The target was SD-repeat containing protein B domain-containing protein.

Target sequence: MNSGPSFGGTASIDGGVSVDASPWPGLAGWCVELSGPVSATAVTDASGAYLFFGLPAGTYTVCETVQPGWHQTFPTSGPTCATGFGWTTTLLEGRGNSYIDFWNLTP

Starting binder sequence: GLSEEDLRLITPVATYAEQALDELEENGASDSSEVVARVRESLGEERWERLKARVVEEAKKGDPLAEAILAFFESGEADFAEVRRRLEAR

The predicted pose of the binder on its target:
């Protein structure tokens, strides 16, 4: 488990990495990278979920690392990550920004 | 009502839109139509059109969540507290 450090604040970010097809099964073992006032990395759990907590307020970029043999299908725009697009999200103290999600397909 | 697939498509879009609106209000708010454009761009045109059609259909049936989402799509006005509450109750 690599959810990153939890210091300096009271805000959080969470979401999931999943297959882009109903019922959106989670993709375990995928890396999600956070950058902004602090930087951190998380690895998705068995359900494809990730969490960063204890974050200071500020504007963050969230990226996934798309694994070999997959391609990202959502988001289709936003900040450019090393593999695909990501999210820009602004945290206020004590707020949790949820459902910062990534969808992927494989042939 | 809106299906699980519809809600899956709406959830990250609604969260992104609400976050963007908070940002605009805090910074002296620009045009709310920009937020709608960001949501559309993030989702992609095909999924945007499908979602919008589903939302319109369910709003005609009186679904309060669909009505709130439709108001957001058409005017940039929305009660995202209702959207969030329904999503959290799932």
């Amino acid at each position: 488990m690599n959810s990153g450090p939890s210091f300096g604040g009271t805000a959080s970010i969470d979401g999931g990495v999943s297959v882009d097809a109903s019922p959106w099964p989670g993709l375990a073992g995928w890396c999600v990278e956070l950058s902004g006032p602090v930087s951190a990395t998380a690895v998705t759990d068995a359900s494809g979920a990730y969490l960063f907590f204890g974050l200071p307020a500020g504007t963050y970029t969230v990226c996934e690392t798309v694994q070999p043999g997959w391609h990202q299908t959502f988001p289709t725009s936003g900040p450019t990550c090393a593999t695909g697009f990501g999210w820009t999200t602004t945290l206020l103290e004590g707020r949790g920004n949820s459902y910062i999600d990534f969808w992927n397909l494989t042939p | 009502g809106l299906s699980e697939e519809d809600l899956r498509l709406i959830t990250p879009v609604a969260t992104y839109a609400e976050q963007a609106l908070d940002e605009l209000e805090e910074n002296g708010a620009s045009d709310s139509s920009e937020v709608v454009a960001r949501v559309r761009e993030s989702l992609g045109e095909e999924r945007w059109e499908r979602l919008k059609a589903r939302v319109v259909e369910e709003a005609k049936k009186g679904d309060p969540l669909a009505e709130a989402i439709l108001a957001f799509f058409e005017s940039g006005e929305a009660d995202f507290a209702e959207v969030r509450r329904r999503l959290e109750a799932r």

Binding was never measured; all structures and outcomes described here are computational predictions.

## Design 1: L9D

L9D was predicted to make the binder less potent than the starting sequence, which remained the reference (the best design so far). Leu9, on binder helix 1, had rested against the target's Trp103. With aspartate there, no reliable bound arrangement emerged, probably because a short, charged side chain is costly to bury against an aromatic ring.

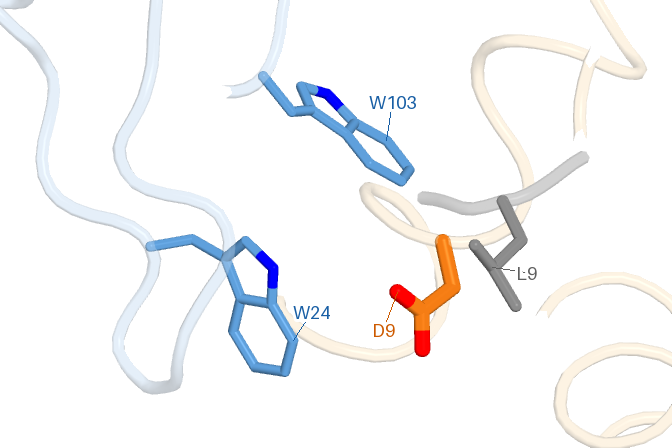
L9D beside target Trp24 and Trp103, with the old side chain gray, the new one orange and target residues blue. In every panel, a dashed line is a polar contact in that particular model; the discussion ignores those that don't recur across predictions.

## Design 2: E5Q and E41K

With E5Q and E41K, predicted recognition of the target deteriorated. In the reference, binder Glu5 lay against target Trp24, while the backbone of Glu41, on helix 2, hydrogen-bonded to target Thr76 and Ser77. The variant could not be placed with confidence, and this design alone could not separate the two substitutions.

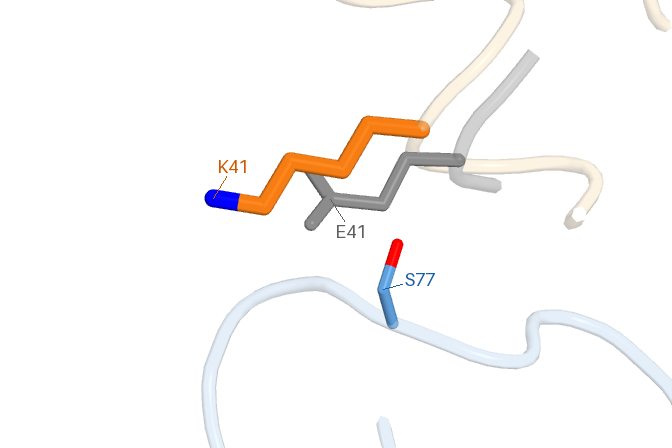
E41K near target Ser77, with the variant laid onto the reference pose.

## Design 3: E41K

E41K alone was unfavorable for predicted binding. The pose was again uncertain, so lysine was enough to do harm without E5Q. The contacts did not explain why, since lysine can offer the same backbone hydrogen bonds as glutamate; the charge reversal may have mattered.

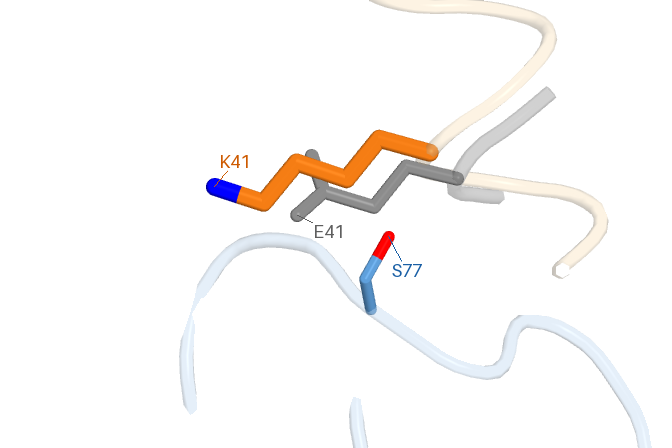
E41K alone, superimposed on the reference pose beside target Ser77.

## Design 4: T15A and R84F

The T15A and R84F variant greatly improved modelled binding and became the reference. On helix 1, Thr15 had only grazed target Ser98, Tyr99 and Ile100, whereas Ala15 nestled against Trp87 and Tyr99. On helix 5, Arg84 had lacked a steady partner, whereas Phe84 met target Tyr99.

Elsewhere, binder Glu4 gained contact with target Trp24 and Arg8 with Trp103. Binder Glu18 hydrogen-bonded to the target's Ser98 backbone, while Gln19 lost its bond to Asn97. Alanine may have let the helix sit closer while phenylalanine supplied an aromatic partner, but neither was tested alone. Both were carried forward.

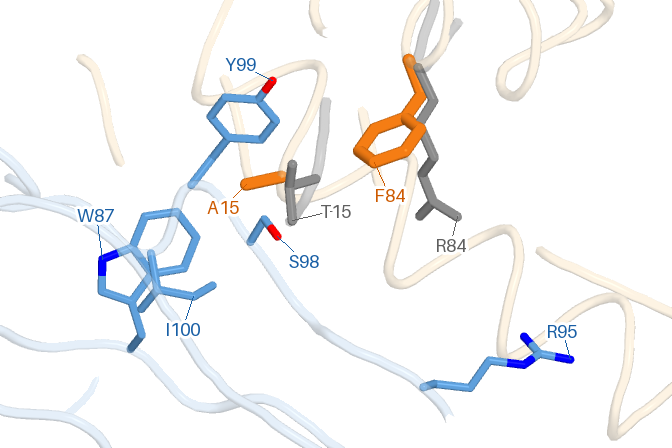
T15A and R84F with target Trp87, Arg95, Ser98, Tyr99 and Ile100.

## Design 5: E4Q and A68M

E4Q with A68M rendered the binder less potent in the prediction. Gln4 touched target Trp24 as glutamate had, and position 68, on helix 4, made no lasting target contact in either form. Binder Gln19 reached target Trp87 and Arg47 bonded to the Thr73 backbone, but binder Glu18 lost its bond to Ser98 and Ser42 its contact with Phe74. These scattered changes did not single out either substitution.

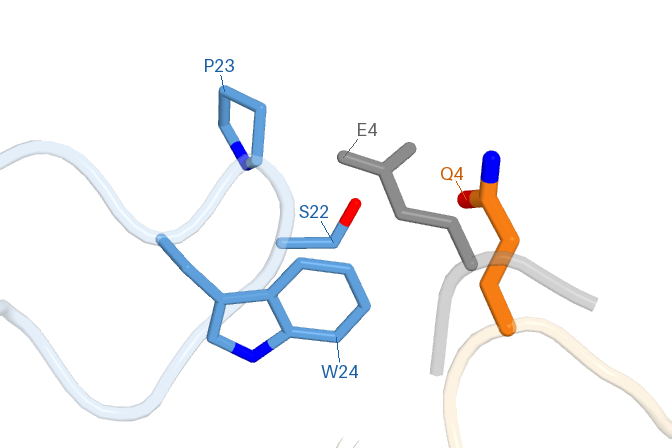
E4Q beside target Ser22, Pro23 and Trp24.

## Design 6: R47H

When R47H was made, computed recognition worsened. Arg47, on helix 3, had formed a salt bridge with target Asp20 while leaning on Trp103. Histidine touched Trp103 and Phe74 but, being shorter and mostly uncharged, was a poor candidate to replace the bridge. Despite new contacts from binder Tyr16 and Leu43, binder Ala15, Glu18 and Glu25 lost their links to target Tyr99, Ser98 and Arg95, respectively. Extra packing apparently could not cover these losses.

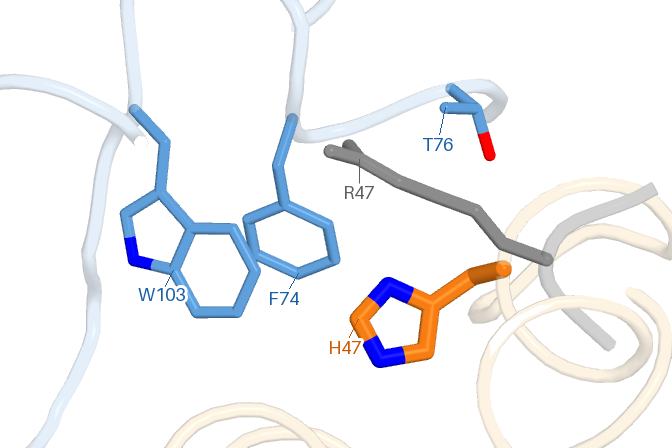
R47H with target Phe74, Thr76 and Trp103, the old binder laid onto the new pose.

## Design 7: Y16E

Y16E was predicted to be unfavorable for binding. Tyr16, on helix 1, had lain against target Trp87, which glutamate scarcely reached. The tryptophan probably needed a broad, largely nonpolar partner that a carboxylate could not provide.

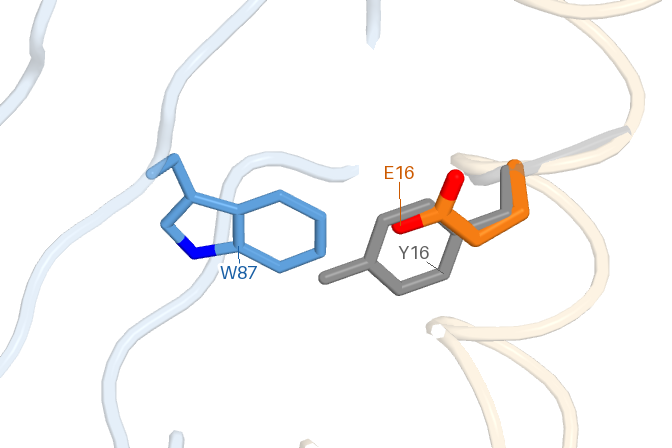
Y16E beside target Trp87.

## Design 8: R8L

The R8L variant sharply reduced modelled binding. Arg8, on helix 1, had hydrogen-bonded to target Ser18 and contacted Trp24 and Trp103; leucine touched Pro23 and Trp24 instead. The pose shifted: binder Pro12 traded target Phe74 for Asp101, and binder Glu4 and Glu18 lost their holds on Trp24 and Ser98. Arginine's reach and charged, hydrogen-bonding tip likely set the helix's position, even in this aromatic neighborhood.

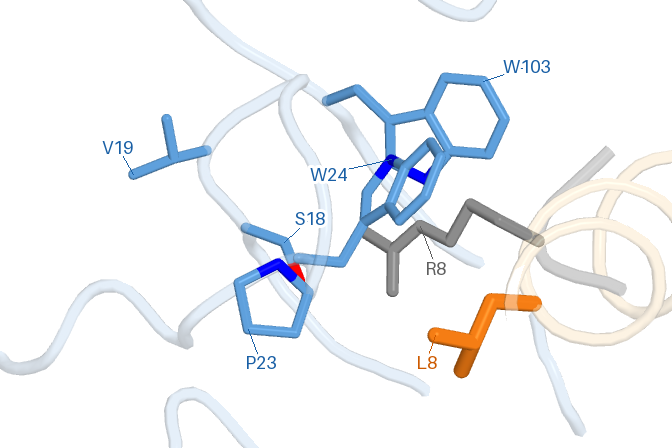
R8L with target Ser18, Val19, Pro23, Trp24 and Trp103.

## Design 9: A15E and D22S

A15E with D22S was predicted to leave the binder far less potent. No dependable pose was found. Binder Ala15 had fitted against target Trp87 and Tyr99, and Asp22, further along helix 1, had touched target Leu92 and formed a salt bridge with Arg95. Crowding a charge against the rings, removing the bridge, or both could have been responsible.

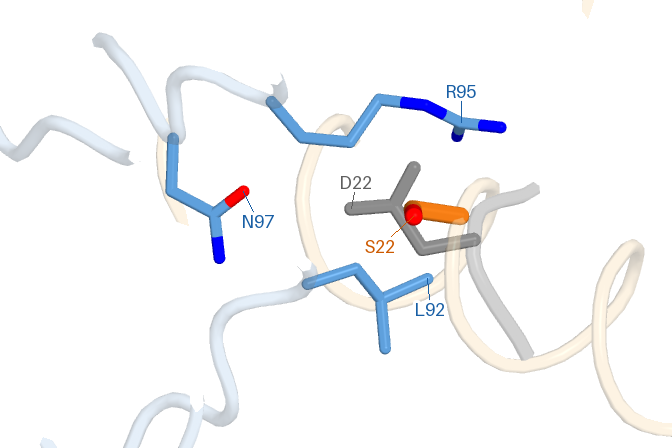
D22S laid onto the reference pose near target Leu92, Arg95 and Asn97.

## Design 10: S42A

With S42A, predicted recognition continued essentially unaltered, and the reference kept serine. This helix 2 residue held target Thr76 through its backbone; alanine preserved that bonding and added Ser77, though it lost Phe74. Binder Gln19 and Glu88 gained hydrogen bonds to target Asn97 and Tyr99, while binder Glu18 lost Ser98 and Asp22 lost Leu92 and its Arg95 bridge. The serine hydroxyl seemed dispensable.

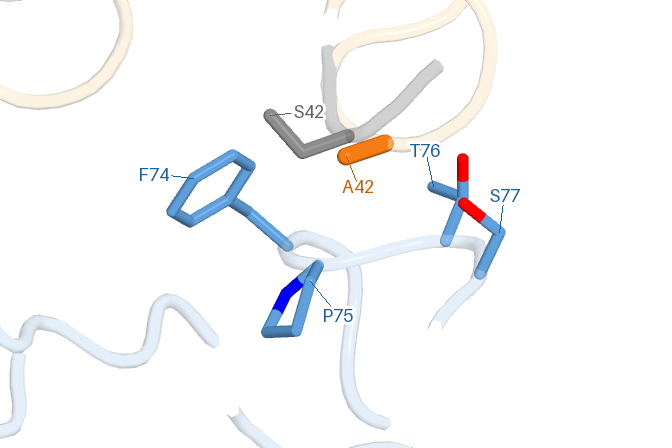
S42A beside target Phe74, Pro75, Thr76 and Ser77.

## Design 11: Q19E

Q19E was unfavorable for computed binding. Gln19, on helix 1, had touched and hydrogen-bonded to target Thr89. Glutamate touched Thr89 and Thr90 but bonded to the Thr90 backbone instead, and binder Glu4 lost target Trp24. A neutral amide, which can donate as well as accept hydrogen bonds, may have suited this uncharged strand better.

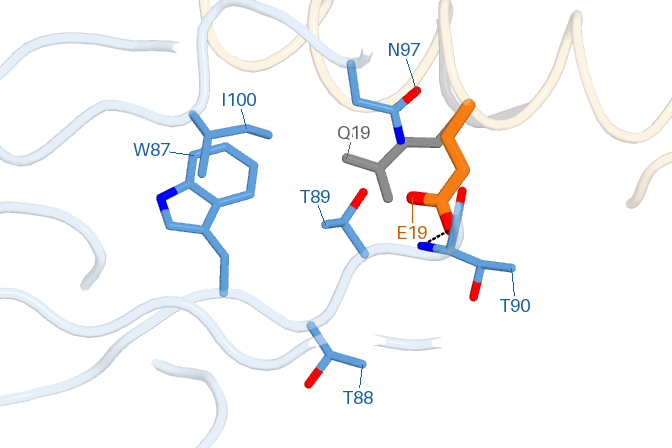
Q19E with target Trp87, Thr88, Thr89, Thr90, Asn97 and Ile100.

## Design 12: L9N and E25Q

The L9N and E25Q variant greatly reduced expected binding, and its placement was uncertain. Binder Leu9 had contacted target Trp103, and binder Glu25 had formed a salt bridge with Arg95. A polar residue at position 9 echoed L9D, but neutralizing Glu25 could also have contributed.

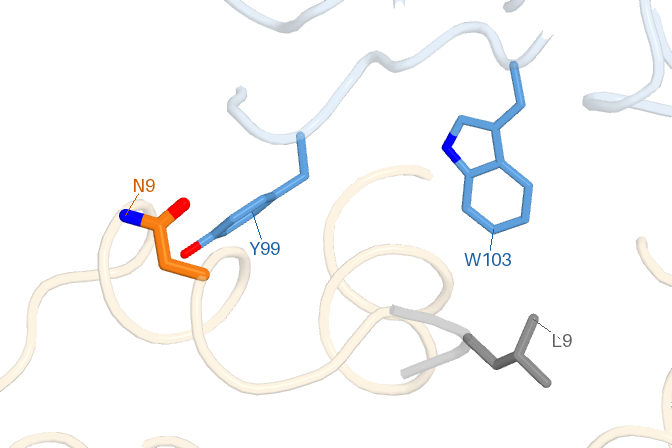
L9N superimposed on the reference pose near target Tyr99 and Trp103.

## Design 13: E5S and E25A

E5S with E25A made the binder much less potent in the prediction. Near opposite ends of helix 1, Ser5 only brushed target Trp24, where glutamate had rested, and Ala25 gave up the salt bridge to target Arg95. Both shorter side chains presumably lacked reach, though their separate costs were unknown.

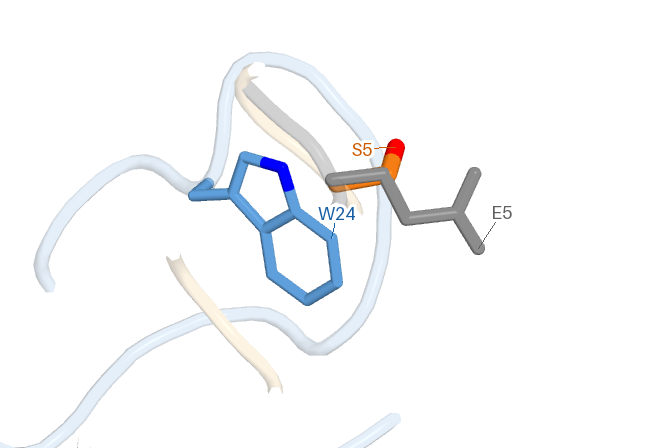
E5S beside target Trp24.

## Design 14: E26K and R47S

Once E26K and R47S were made, modelled recognition deteriorated severely, with no trustworthy pose. Binder Glu26 had touched target Leu92, and binder Arg47 had engaged Asp20 and Trp103. Losing arginine was a plausible cause, given R47H, but the charge reversal at position 26 could not be excluded.

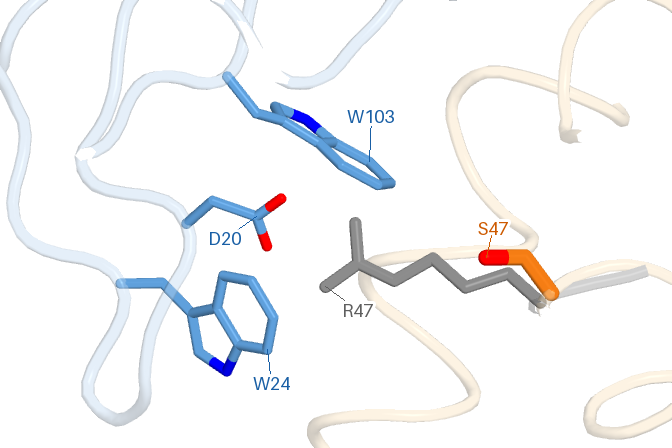
R47S laid onto the reference pose with target Asp20, Trp24 and Trp103.

## Design 15: L87F

L87F was strongly favorable for predicted binding and was carried into the new reference. On helix 5, Leu87 had hardly reached target Tyr99, whereas phenylalanine settled against it. Neighboring binder Glu88 now touched and hydrogen-bonded to the same tyrosine, and binder Asp22 gained a bond to target Asn97. The larger ring probably helped enclose Tyr99 alongside binder Phe84.

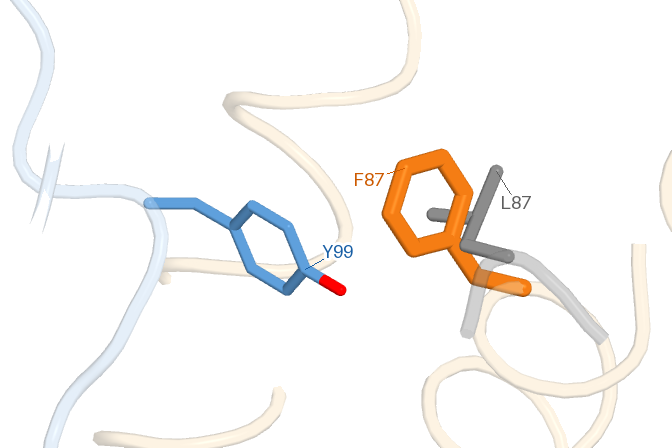
L87F beside target Tyr99.

## Design 16: E26L

The E26L variant did essentially nothing to computed binding and was not kept. Glutamate and leucine at this helix 1 position both contacted target Leu92, suggesting that the contact relied on side-chain carbons more than on negative charge.

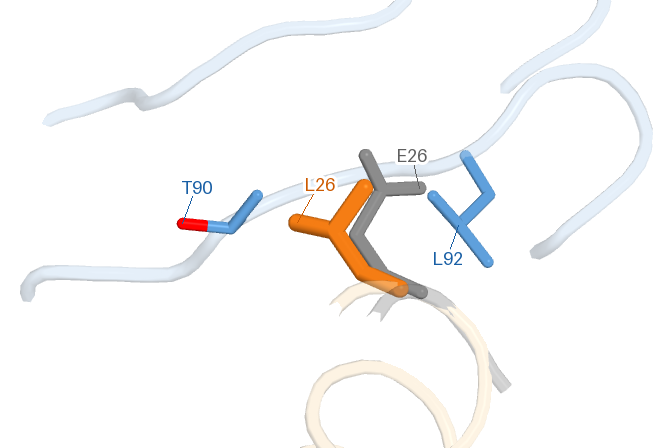
E26L near target Thr90 and Leu92.

## The final design and the target's preferences

Design 15, carrying T15A, R84F and L87F, was the best overall, with a confidently modelled interface and far better predicted binding than the start.

Final binder sequence: GLSEEDLRLITPVAAYAEQALDELEENGASDSSEVVARVRESLGEERWERLKARVVEEAKKGDPLAEAILAFFESGEADFAEVFRRFEAR

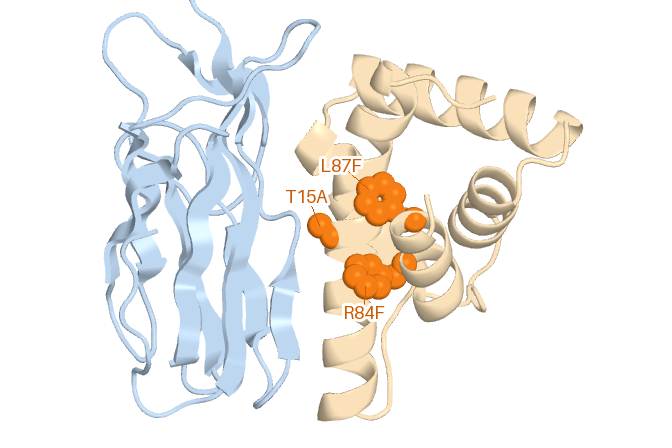
The final complex, with the target pale blue, the binder pale orange and side chains changed from the start as orange spheres.

The predictions favored a binder that covered the target's aromatic residues. On helix 1, that meant nonpolar Leu9 and Pro12 against target Trp103, small Ala15 against Trp87 and Tyr99, and aromatic Tyr16 against Trp87. On helix 5, it meant Phe84 and Phe87 around target Tyr99, although only Phe87 was tested alone.

They also favored specific polar partners: long, positive Arg8 and Arg47 on the binder for target Ser18 and Asp20, and neutral Gln19 for Thr89. Acidic binder Asp22 and Glu25 paired with target Arg95, though both were altered only in double substitutions. Helix 2 held the target's Thr76 and Ser77 loop through backbone hydrogen bonds.

Binder positions 42 and 26 tolerated alanine and leucine, respectively. The predictions argued against putting acids at positions 9, 16 or 19, shortening either interface arginine, or introducing lysine at position 41.